Side-chain swaps in a minibinder against bacterial phosphoglycerate kinase

The target is a bacterial phosphoglycerate kinase, an ATP-producing enzyme of glycolysis, and the sequence used may be just one domain of it.

Target sequence: MVHRKQASVYDIATLLPHYAGTLVADEMRVLEQLTSSTQRPYAVVLGGSKVSDKLGVIESLATKADSIVIGGGMCFTFLAAQGFSVGTSLLEDDMIEVCRGLLETYHDVLRLPVDLVVTEKFAADSPPQTVDVGAVPNGLMGLDIGPGSIKRFSTLLSNAGTIFWNGPMGVFEFPAYAAGTRGVAEAIVAATGKGAFSVVGGGDSAAAVRAMNIPEGAFSHISTGGGASLEYLEGKTLPGIEVLSREQPTGGVL

Starting binder, 64 residues: MSEEEEEALYADYADHFRHYLEKNPGDPEAIESARDTIEQFDGPLRRVLERILRRYLERLAEAQ

The two are predicted to dock like this:
């Protein structure tokens, strides 16, 4: 039985402070730099498909960041909250009212796309077209942010002192819908070269970076902590770190 | 890589892929387009999409 408090479970927990003093400590320092000691302006770039996955981090970072750029499939729920038709795009109906509240509270921080790349079928050869937000044809779905959006987001990122990026801007696995993710990634690389502290979070963003042949060293840090990293940014105490804090044998010296 | 890890890595693509199938329920052209899409990929993403399509087709068959 796993909860018998057997010596093997306790022995594993005792060994965790050793790893906390080497690998976890570096990750925690980076995450703390994203929440407490940021070089300004602080820009956050959020993508991916679901607002519900990012809600906690949006609410936490909206009080700390100067800008939160919204892309990916999650942007359509925000656009619907603004009153735009989104065609057959991905949509979290039950999050529209939440997004409306976020827009009312954080309109000076949230940055939404101004144009989109839309198409009829979810297929590599479905003809894409660029439309302004508010002009999405019925029967078409958005799979990427448009070139006007890329330009606006790139300009914003070019002045940043700290950048946190989590999630792709579009369906980058299809070349026709890779421009948003590439444009944002390249803007972050350029800002990093000028001295910005840039963190790429999430396996999906890291995969996009690799797929685009952008060296990982072009960013300040690539975090692969997944959900634990997002929980930390939400202001939560990570479960593994909580255990280590109660049982510090030598203040992390190994 | 576990099935859970693969699904997490490609969750955003998978959500769009699944959404398209759900918006076109039982449509033979949507199903054929999904099969063609799967054939364009290898590795973890292909496995994720194959699982999604298989589960979708099983649900259609049960609804008959």
């Amino acid at each position: 039985m796993v909860h018998r408090k057997q010596a093997s479970v306790y022995d594993i927990a005792t060994l965790l402070p050793h790893y906390a003093g080497t690998l976890v400590a570096d990750e925690m320092r980076v995450l703390e730099q994203l929440t407490s000691s940021t070089q300004r302006p602080y820009a956050v770039v959020l993508g991916g498909s679901k607002v519900s996955d990012k809600l906690g981090v949006i609410e936490s970072l909206a009080t700390k960041a100067d800008s939160i750029v919204i892309g990916g499939g999650m942007c359509f729920t925000f656009l619907a909250a603004q009153g735009f038709s989104v065609g057959t795009s991905l949509l979290e109906d039950d999050m529209i009212e939440v997004c409306r509240g976020l827009l009312e509270t954080y309109h000076d921080v949230l940055r939404l796309p101004v144009d989109l790349v839309v198409t009829e079928k979810f297929a590599a050869d479905s003809p894409p077209q660029t439309v302004d937000v508010g002009a999405v044809p019925n029967g078409l779905m958005g799979l990427d942010i448009g070139p006007g959006s890329i330009k606006r987001f790139s300009t914003l990122l070019s002045n940043a002192g700290t950048i946190f990026w989590n999630g792709p801007m579009g369906v980058f696995e299809f070349p026709a819908y890779a421009a948003g993710t590439r444009g944002v990634a390249e803007a972050i690389v350029a800002a990093t070269g000028k001295g910005a502290f840039s963190v790429v979070g999430g396996g999906d963003s890291a995969a996009a970076v690799r797929a685009m042949n952008i060296p990982e060293g072009a960013f300040s840090h690539i975090s692969t902590g997944g959900g634990a990293s997002l929980e930390y940014l939400e202001g939560k105490t990570l479960p593994g770190i909580e255990v280590l804090s109660r049982e510090q044998p030598t203040g992390g010296v190994l | 890589m576990s099935e859970e890890e693969e699904e997490a890595l490609y969750a955003d693509y998978a959500d769009h892929f699944r959404h398209y199938l759900e918006k076109n329920p039982g449509d033979p052209e949507a199903i054929e387009s999904a099969r063609d899409t799967i054939e364009q990929f290898d590795g973890p993403l292909r496995r994720v999409l194959e699982r999604i399509l298989r589960r979708y087709l099983e649900r259609l068959a049960e609804a008959q």

The site on the target has a hydrophobic patch formed by L90, F122, M141, L143, V171 and F174. Around it lie charged residues, including K121 and E173, and loops offering hydrogen bonds at S49, T88 and S89. Every structure and outcome here is computed, and none comes from a measurement. Each trial is compared with the current lead, the best design so far.

Trial 1. The swap is Y to N at position 20, in the binder's first helix, where tyrosine rests against target K121, F122 and M141. Is it likely to harm binding?

Result: Yes, the predicted harm is large, and the starting design remains the lead. The binder adopts a different pose, with its N20 only grazing target D132. A small polar amide probably cannot replace the broad surface of the ring.

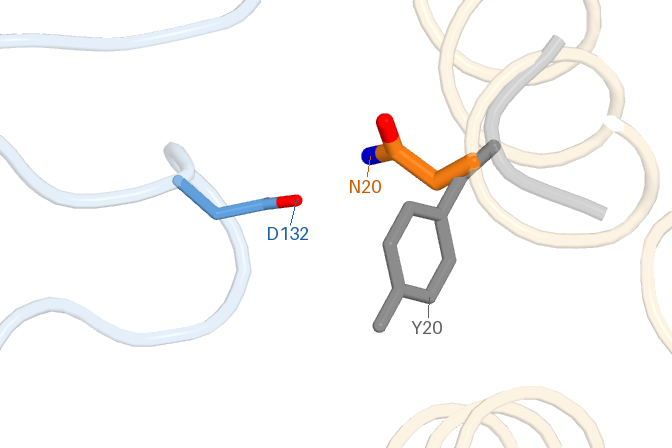
Y to N at position 20 in an overlay near target D132, with the old side chain gray, the new one orange and target residues blue. Each close-up shows one of several predicted models, with close polar atoms joined by dashes; the text goes by what most predictions agree on, which may be fewer bonds.

Trial 2. In the second helix, binder T37 lies against target F174. Does T to F at position 37 give better affinity than the current lead has?

Result: No, predicted affinity is far poorer, and the swap is dropped. The new ring reaches target F122, A123 and F174, but binder Y13 loses target F174 and binder F41 loses target E173. The added bulk seems to crowd out its neighbors.

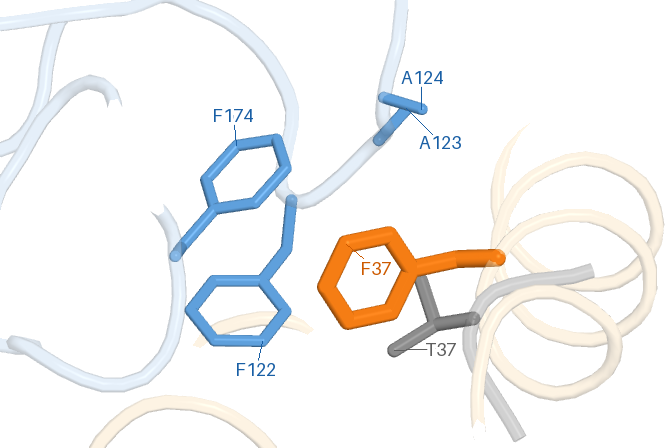
T to F at position 37, with target F122, A123, A124 and F174.

Trial 3. The swaps are Y to Q at position 13, H to F at position 16 and E to Q at position 29. The tyrosine touches target F122, V171, E173 and F174, the histidine touches target L90, F122, L143 and V171, and the glutamate forms a salt bridge with target K121. Do they weaken or strengthen binding?

Result: Neither; modelled binding is about steady, and the lead stays. Binder Q13 keeps only target E173, now with a hydrogen bond, and binder Q29 has no lasting contact. Binder F16 retains the histidine's partners and adds target G73 and F76, so gains there may offset the losses.

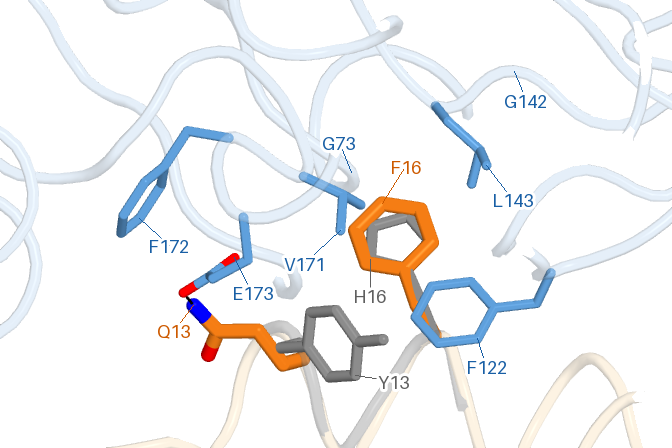
H to F at position 16 and Y to Q at position 13, with target residues including G73, F122, V171 and E173.

Trial 4. Binder S33, in the second helix, brushes target F122 and A123. Is binding gained or reduced with S to T at position 33?

Result: Gained, by prediction, and this variant becomes the current lead. Threonine makes only light contact with target K121, F122 and A123. Its extra methyl group may improve the fit, though the contacts do little to explain the gain.

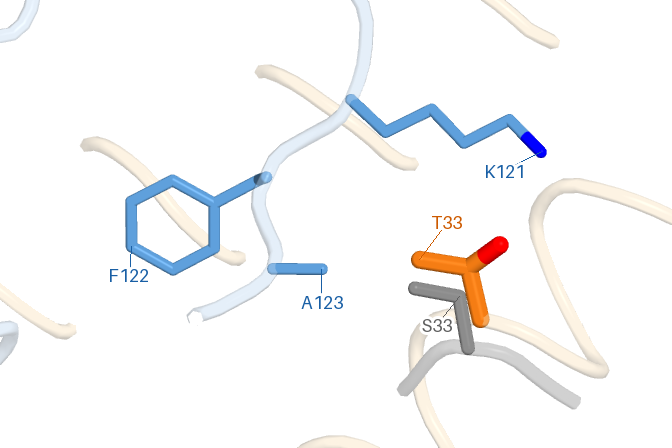
S to T at position 33, with target K121, F122 and A123.

Trial 5. The swaps are H to K at position 16, F to W at position 17 and T to I at position 37. In the current lead, the histidine meets target L90, F122 and V171, and the phenylalanine meets target F122. The threonine touches target F174 and hydrogen-bonds to the backbone of target F122. True or false: this variant binds less tightly?

Result: True, it is predicted to bind far less tightly and is discarded. No reliable pose emerges. A charge in the hydrophobic patch, an oversized ring or a lost hydrogen bond could each be responsible.

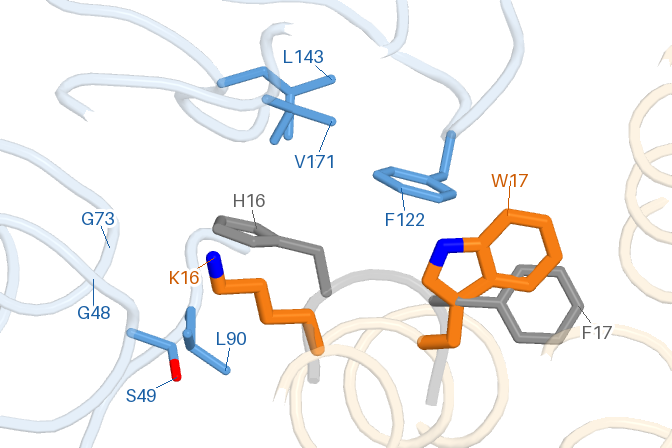
H to K at position 16 and F to W at position 17, overlaid near target residues including L90, F122, L143 and V171.

Trial 6. The swaps are D to R at position 12, F to V at position 17 and T to N at position 33. The aspartate sits against target G48 and S49, hydrogen-bonding to the latter, near the like charge of target D204. The phenylalanine contacts target F122, and the threonine skims target K121 through A123. Would these swaps disrupt binding?

Result: Yes, predicted binding is badly disrupted, so the lead is unchanged. The variant's placement is uncertain. Arginine might complement target D204 in charge yet be too long for this loop, although its effect cannot be separated from the others.

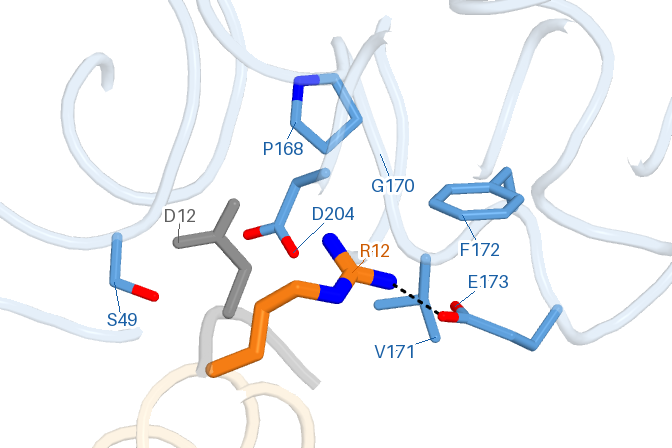
D to R at position 12, with target residues including S49, P168 and D204.

Trial 7. Binder F17, in the first helix, leans on target F122. Is F to Y at position 17 likely to be harmful to binding?

Result: No, it is predicted to be neutral and is not kept. Tyrosine meets the same target residue, and its hydroxyl apparently adds nothing useful.

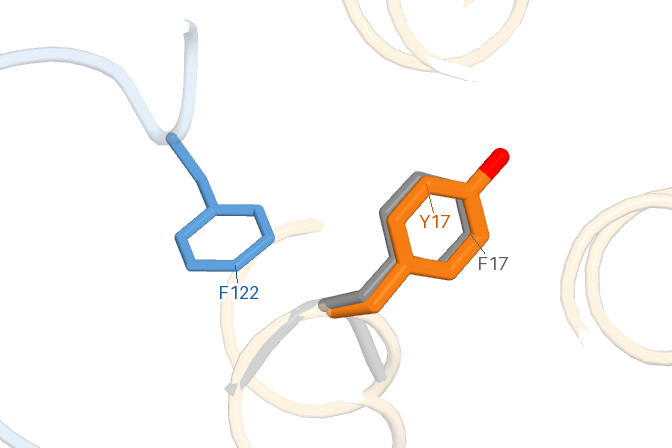
F to Y at position 17, with target F122.

Trial 8. The first helix takes L to E at position 9, Y to H at position 10 and F to G at position 17. The leucine grazes target G203, D204 and A207, the tyrosine grazes target E173, and the phenylalanine rests on target F122. Do the swaps give better affinity than the current lead has?

Result: Yes, computed affinity is better, and all three are carried forward. Binder E9 settles against target G203 and A207 and forms a salt bridge with target R210. Binder H10 hydrogen-bonds to target E173, while binder G17 scarcely reaches target F122.

Elsewhere, binder T33 now presses on target K121 and binder L49 on target F122. Binder D12 trades its hydrogen bond with the target S49 side chain for one with the target G73 backbone, and is no longer close to target D204. New polar pairings and less repulsion may explain the gain, but no single swap can take the credit.

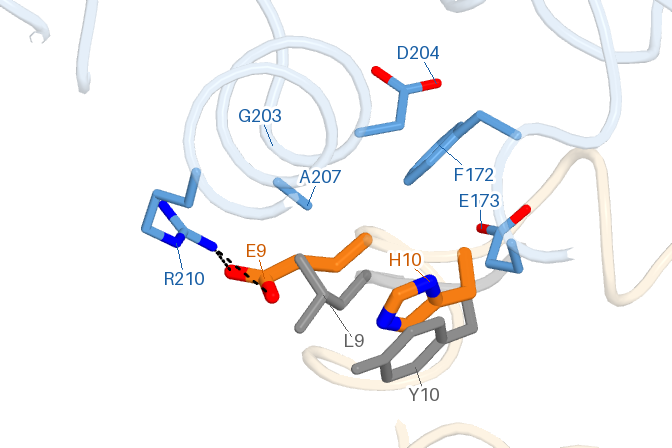
L to E at position 9 and Y to H at position 10, with target residues including E173, G203, A207 and R210.

Trial 9. Binder D36, in the second helix, has no stable contact with the target. Does D to R at position 36 weaken or strengthen binding?

Result: Neither; predicted binding holds steady, and the lead stays. Arginine finds no lasting partner either, which is probably why reversing the charge matters so little.

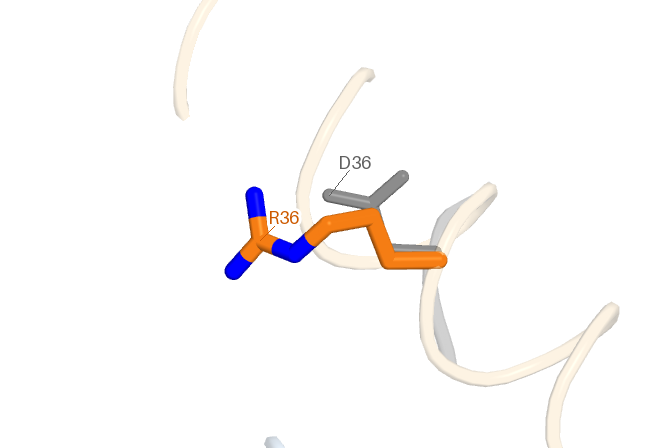
D to R at position 36, with no target residue near enough to draw.

Trial 10. The swaps are K to S at position 23, Q to R at position 40 and F to L at position 41. The lysine brushes target T88, the glutamine brushes target A124 and D125, and the phenylalanine, in a binder loop, lies on target F174. Is binding gained or reduced?

Result: Neither; it is essentially unchanged in the prediction, and the swaps are left behind. Binder R40 forms a salt bridge with target D125, but binder L41 only skims target F174 and binder S23 has no regular partner. The new bridge may balance the lost packing.

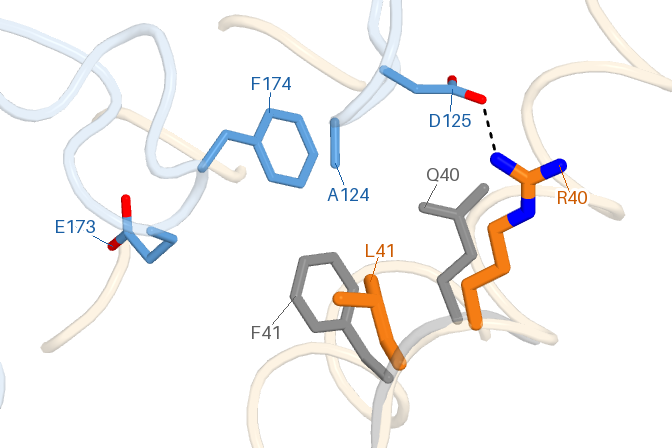
Q to R at position 40 and F to L at position 41, with target A124, D125, E173 and F174.

Trial 11. The swaps are E to A at position 9, F to V at position 41 and L to Y at position 49. The glutamate pairs with target R210 and touches target G203 and A207. The phenylalanine contacts target F174, and the leucine, in the third helix, contacts target F122. True or false: this variant binds less tightly than the current lead?

Result: False; predicted binding is roughly equal, and the lead stands. Binder A9 loses the salt bridge, binder V41 hardly reaches target F174, and binder Y49 stays on target F122. Binder T37 gains target A123, and binder Q40 hydrogen-bonds to target D125. Either these additions compensate or the bridge contributes little.

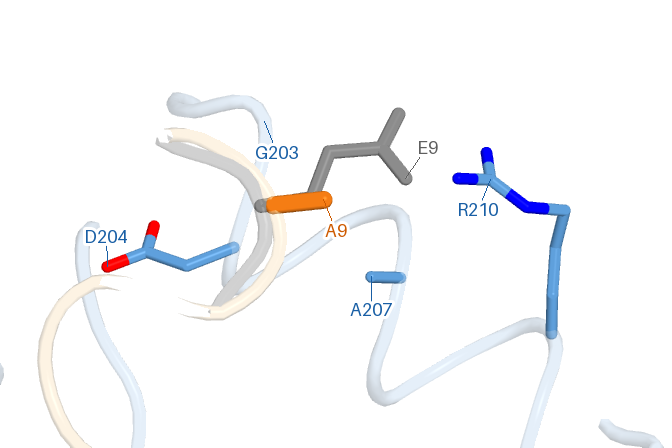
E to A at position 9, with target G203, D204, A207 and R210.

Trial 12. Binder Y20 sits against target K121, F122 and M141. Would Y to Q at position 20 disrupt binding?

Result: Yes, modelled binding is severely disrupted, and tyrosine is retained. Glutamine makes no lasting contact and the pose shifts, with binder H19 losing its packing against target S89, and binder E29 and T33 theirs against target K121. The ring appears to hold neighboring contacts in place.

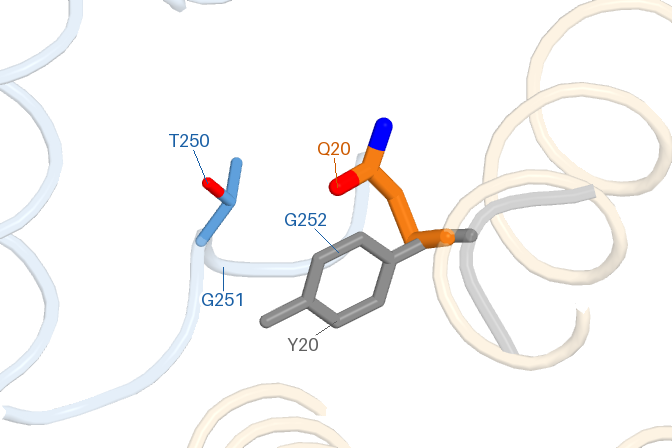
Y to Q at position 20, in an overlay with target T250, G251 and G252.

Trial 13. The swaps are D to S at position 12, Y to D at position 20 and T to A at position 37. The original aspartate hydrogen-bonds to the backbone of target S49 and G73, the tyrosine meets target K121, F122 and M141, and the threonine meets target F174. Are they likely to harm binding?

Result: Yes, great harm is predicted, and none is kept. The binder cannot be placed with confidence. Given the single swaps at position 20, losing the ring could be enough, though shortening the other side chains may add to the cost.

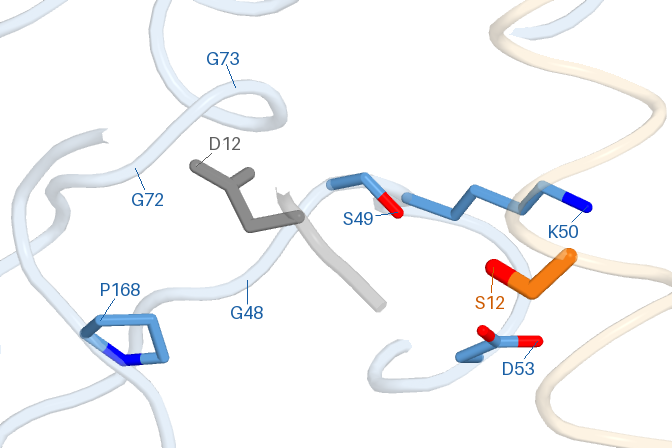
D to S at position 12, overlaid near target residues including G48, S49 and G73.

Trial 14. Binder K23, in the first helix, lightly touches target T88. Does K to R at position 23 improve on the current lead's affinity?

Result: No, expected affinity is about equal, and lysine stays. Arginine lies against target T88 and hydrogen-bonds to it and to the backbone of target E120. Such bonds may do little more than replace bonds to water.

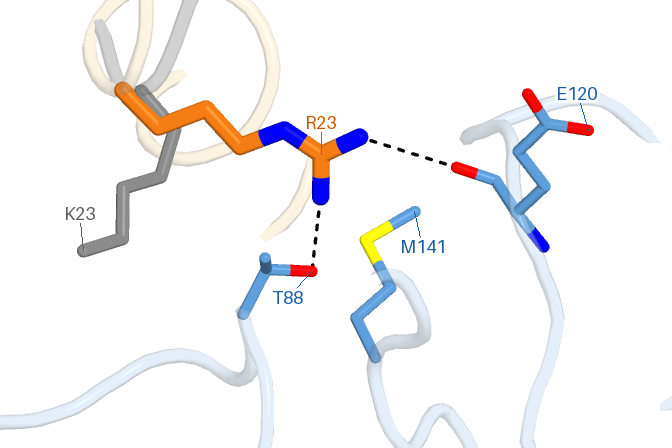
K to R at position 23, with target T88, E120 and M141.

Trial 15. The swaps are Y to P at position 13, E to I at position 29 and Q to K at position 40. The tyrosine spans target F122, V171, E173 and F174, the glutamate forms a salt bridge with target K121, and the glutamine grazes target A124 and D125. Do they weaken or strengthen binding?

Result: They greatly weaken predicted binding and are dropped. There is no dependable pose to inspect. Glutamine was tolerated at positions 13 and 29 in trial 3, so proline distorting the first helix is a plausible, though unisolated, cause.

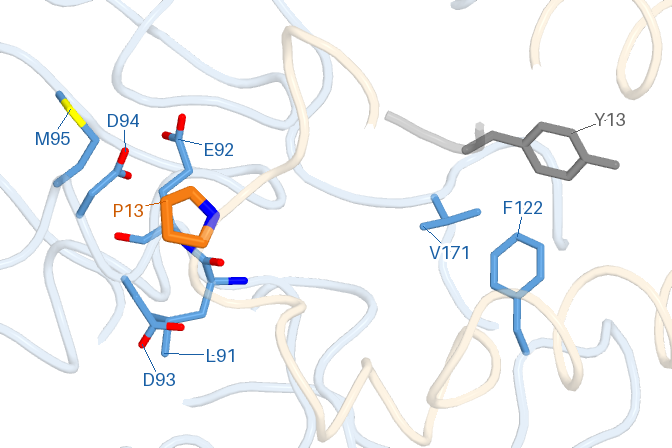
Y to P at position 13, overlaid near target residues including L91, F122 and V171.

Trial 16. The swaps are E to D at position 9, A to V at position 11 and Y to P at position 20. The glutamate contacts target G203, A207 and R210, the alanine brushes target S49, and the tyrosine covers target K121, F122 and M141. Is binding gained or reduced?

Result: Sharply reduced, by prediction, and the lead holds. No trustworthy pose is found. Proline both removes the ring and suits a helix poorly, making it the likeliest cause, though the other swaps may contribute.

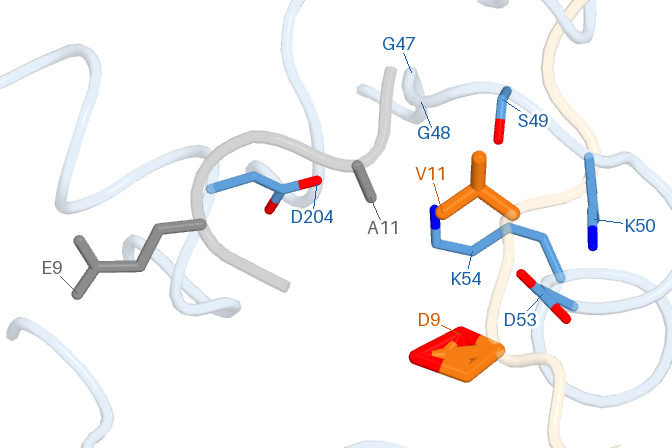
E to D at position 9 and A to V at position 11, overlaid near target residues including S49, K50 and D204.

Trial 17. The swap is Y to G at position 20, where the ring contacts target K121, F122 and M141. True or false: this variant binds less tightly than the current lead?

Result: True, computed binding is far weaker, and the swap is rejected. How the variant would sit is unclear. Glycine offers no side chain for packing and may also loosen the helix.

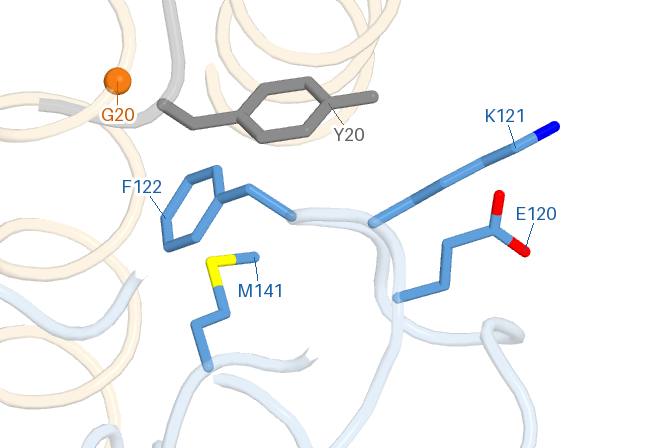
Y to G at position 20, in an overlay with target E120, K121, F122 and M141.

The best design overall comes from trial 8 and is predicted to bind far better than the start. It carries L to E at position 9, Y to H at position 10, F to G at position 17 and S to T at position 33.

Final sequence: MSEEEEEAEHADYADHGRHYLEKNPGDPEAIETARDTIEQFDGPLRRVLERILRRYLERLAEAQ

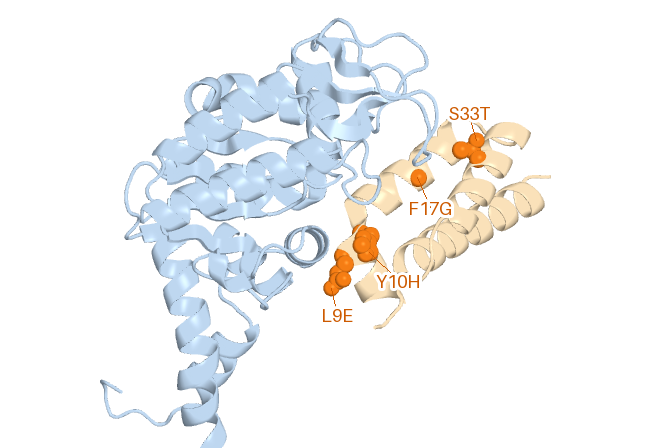
The whole final complex, with the target pale blue, the binder pale orange and side chains that differ from the start as orange spheres.

What does this target want from a binder? Most clearly, the predictions favor tyrosine at position 20, against target K121, F122 and M141. Asparagine, glutamine and glycine each cause a large predicted loss there, and other aromatic residues are untested. Binder Y13 and H16 cover more of the hydrophobic patch, although glutamine at 13 with phenylalanine at 16 is tolerated in one combination. Position 17 needs no ring in the final design. Threonine is favored over serine at 33 and over phenylalanine at 37.

Around that core, the favored design uses polar side chains. Binder D12, D15 and H19 hydrogen-bond to target loops, binder H10 bonds to target E173, and binder E9 and E29 pair with target R210 and K121, respectively. Either salt bridge can be lost alongside other swaps at little predicted cost, and variants with arginine at 23, 36 or 40 bring no clear gain. The predictions argue against losing the ring at 20 or adding one at 37. Less certainly, because these swaps come only in groups, they also disfavor lysine at 16, replacing aspartate at 12, and proline in the first helix.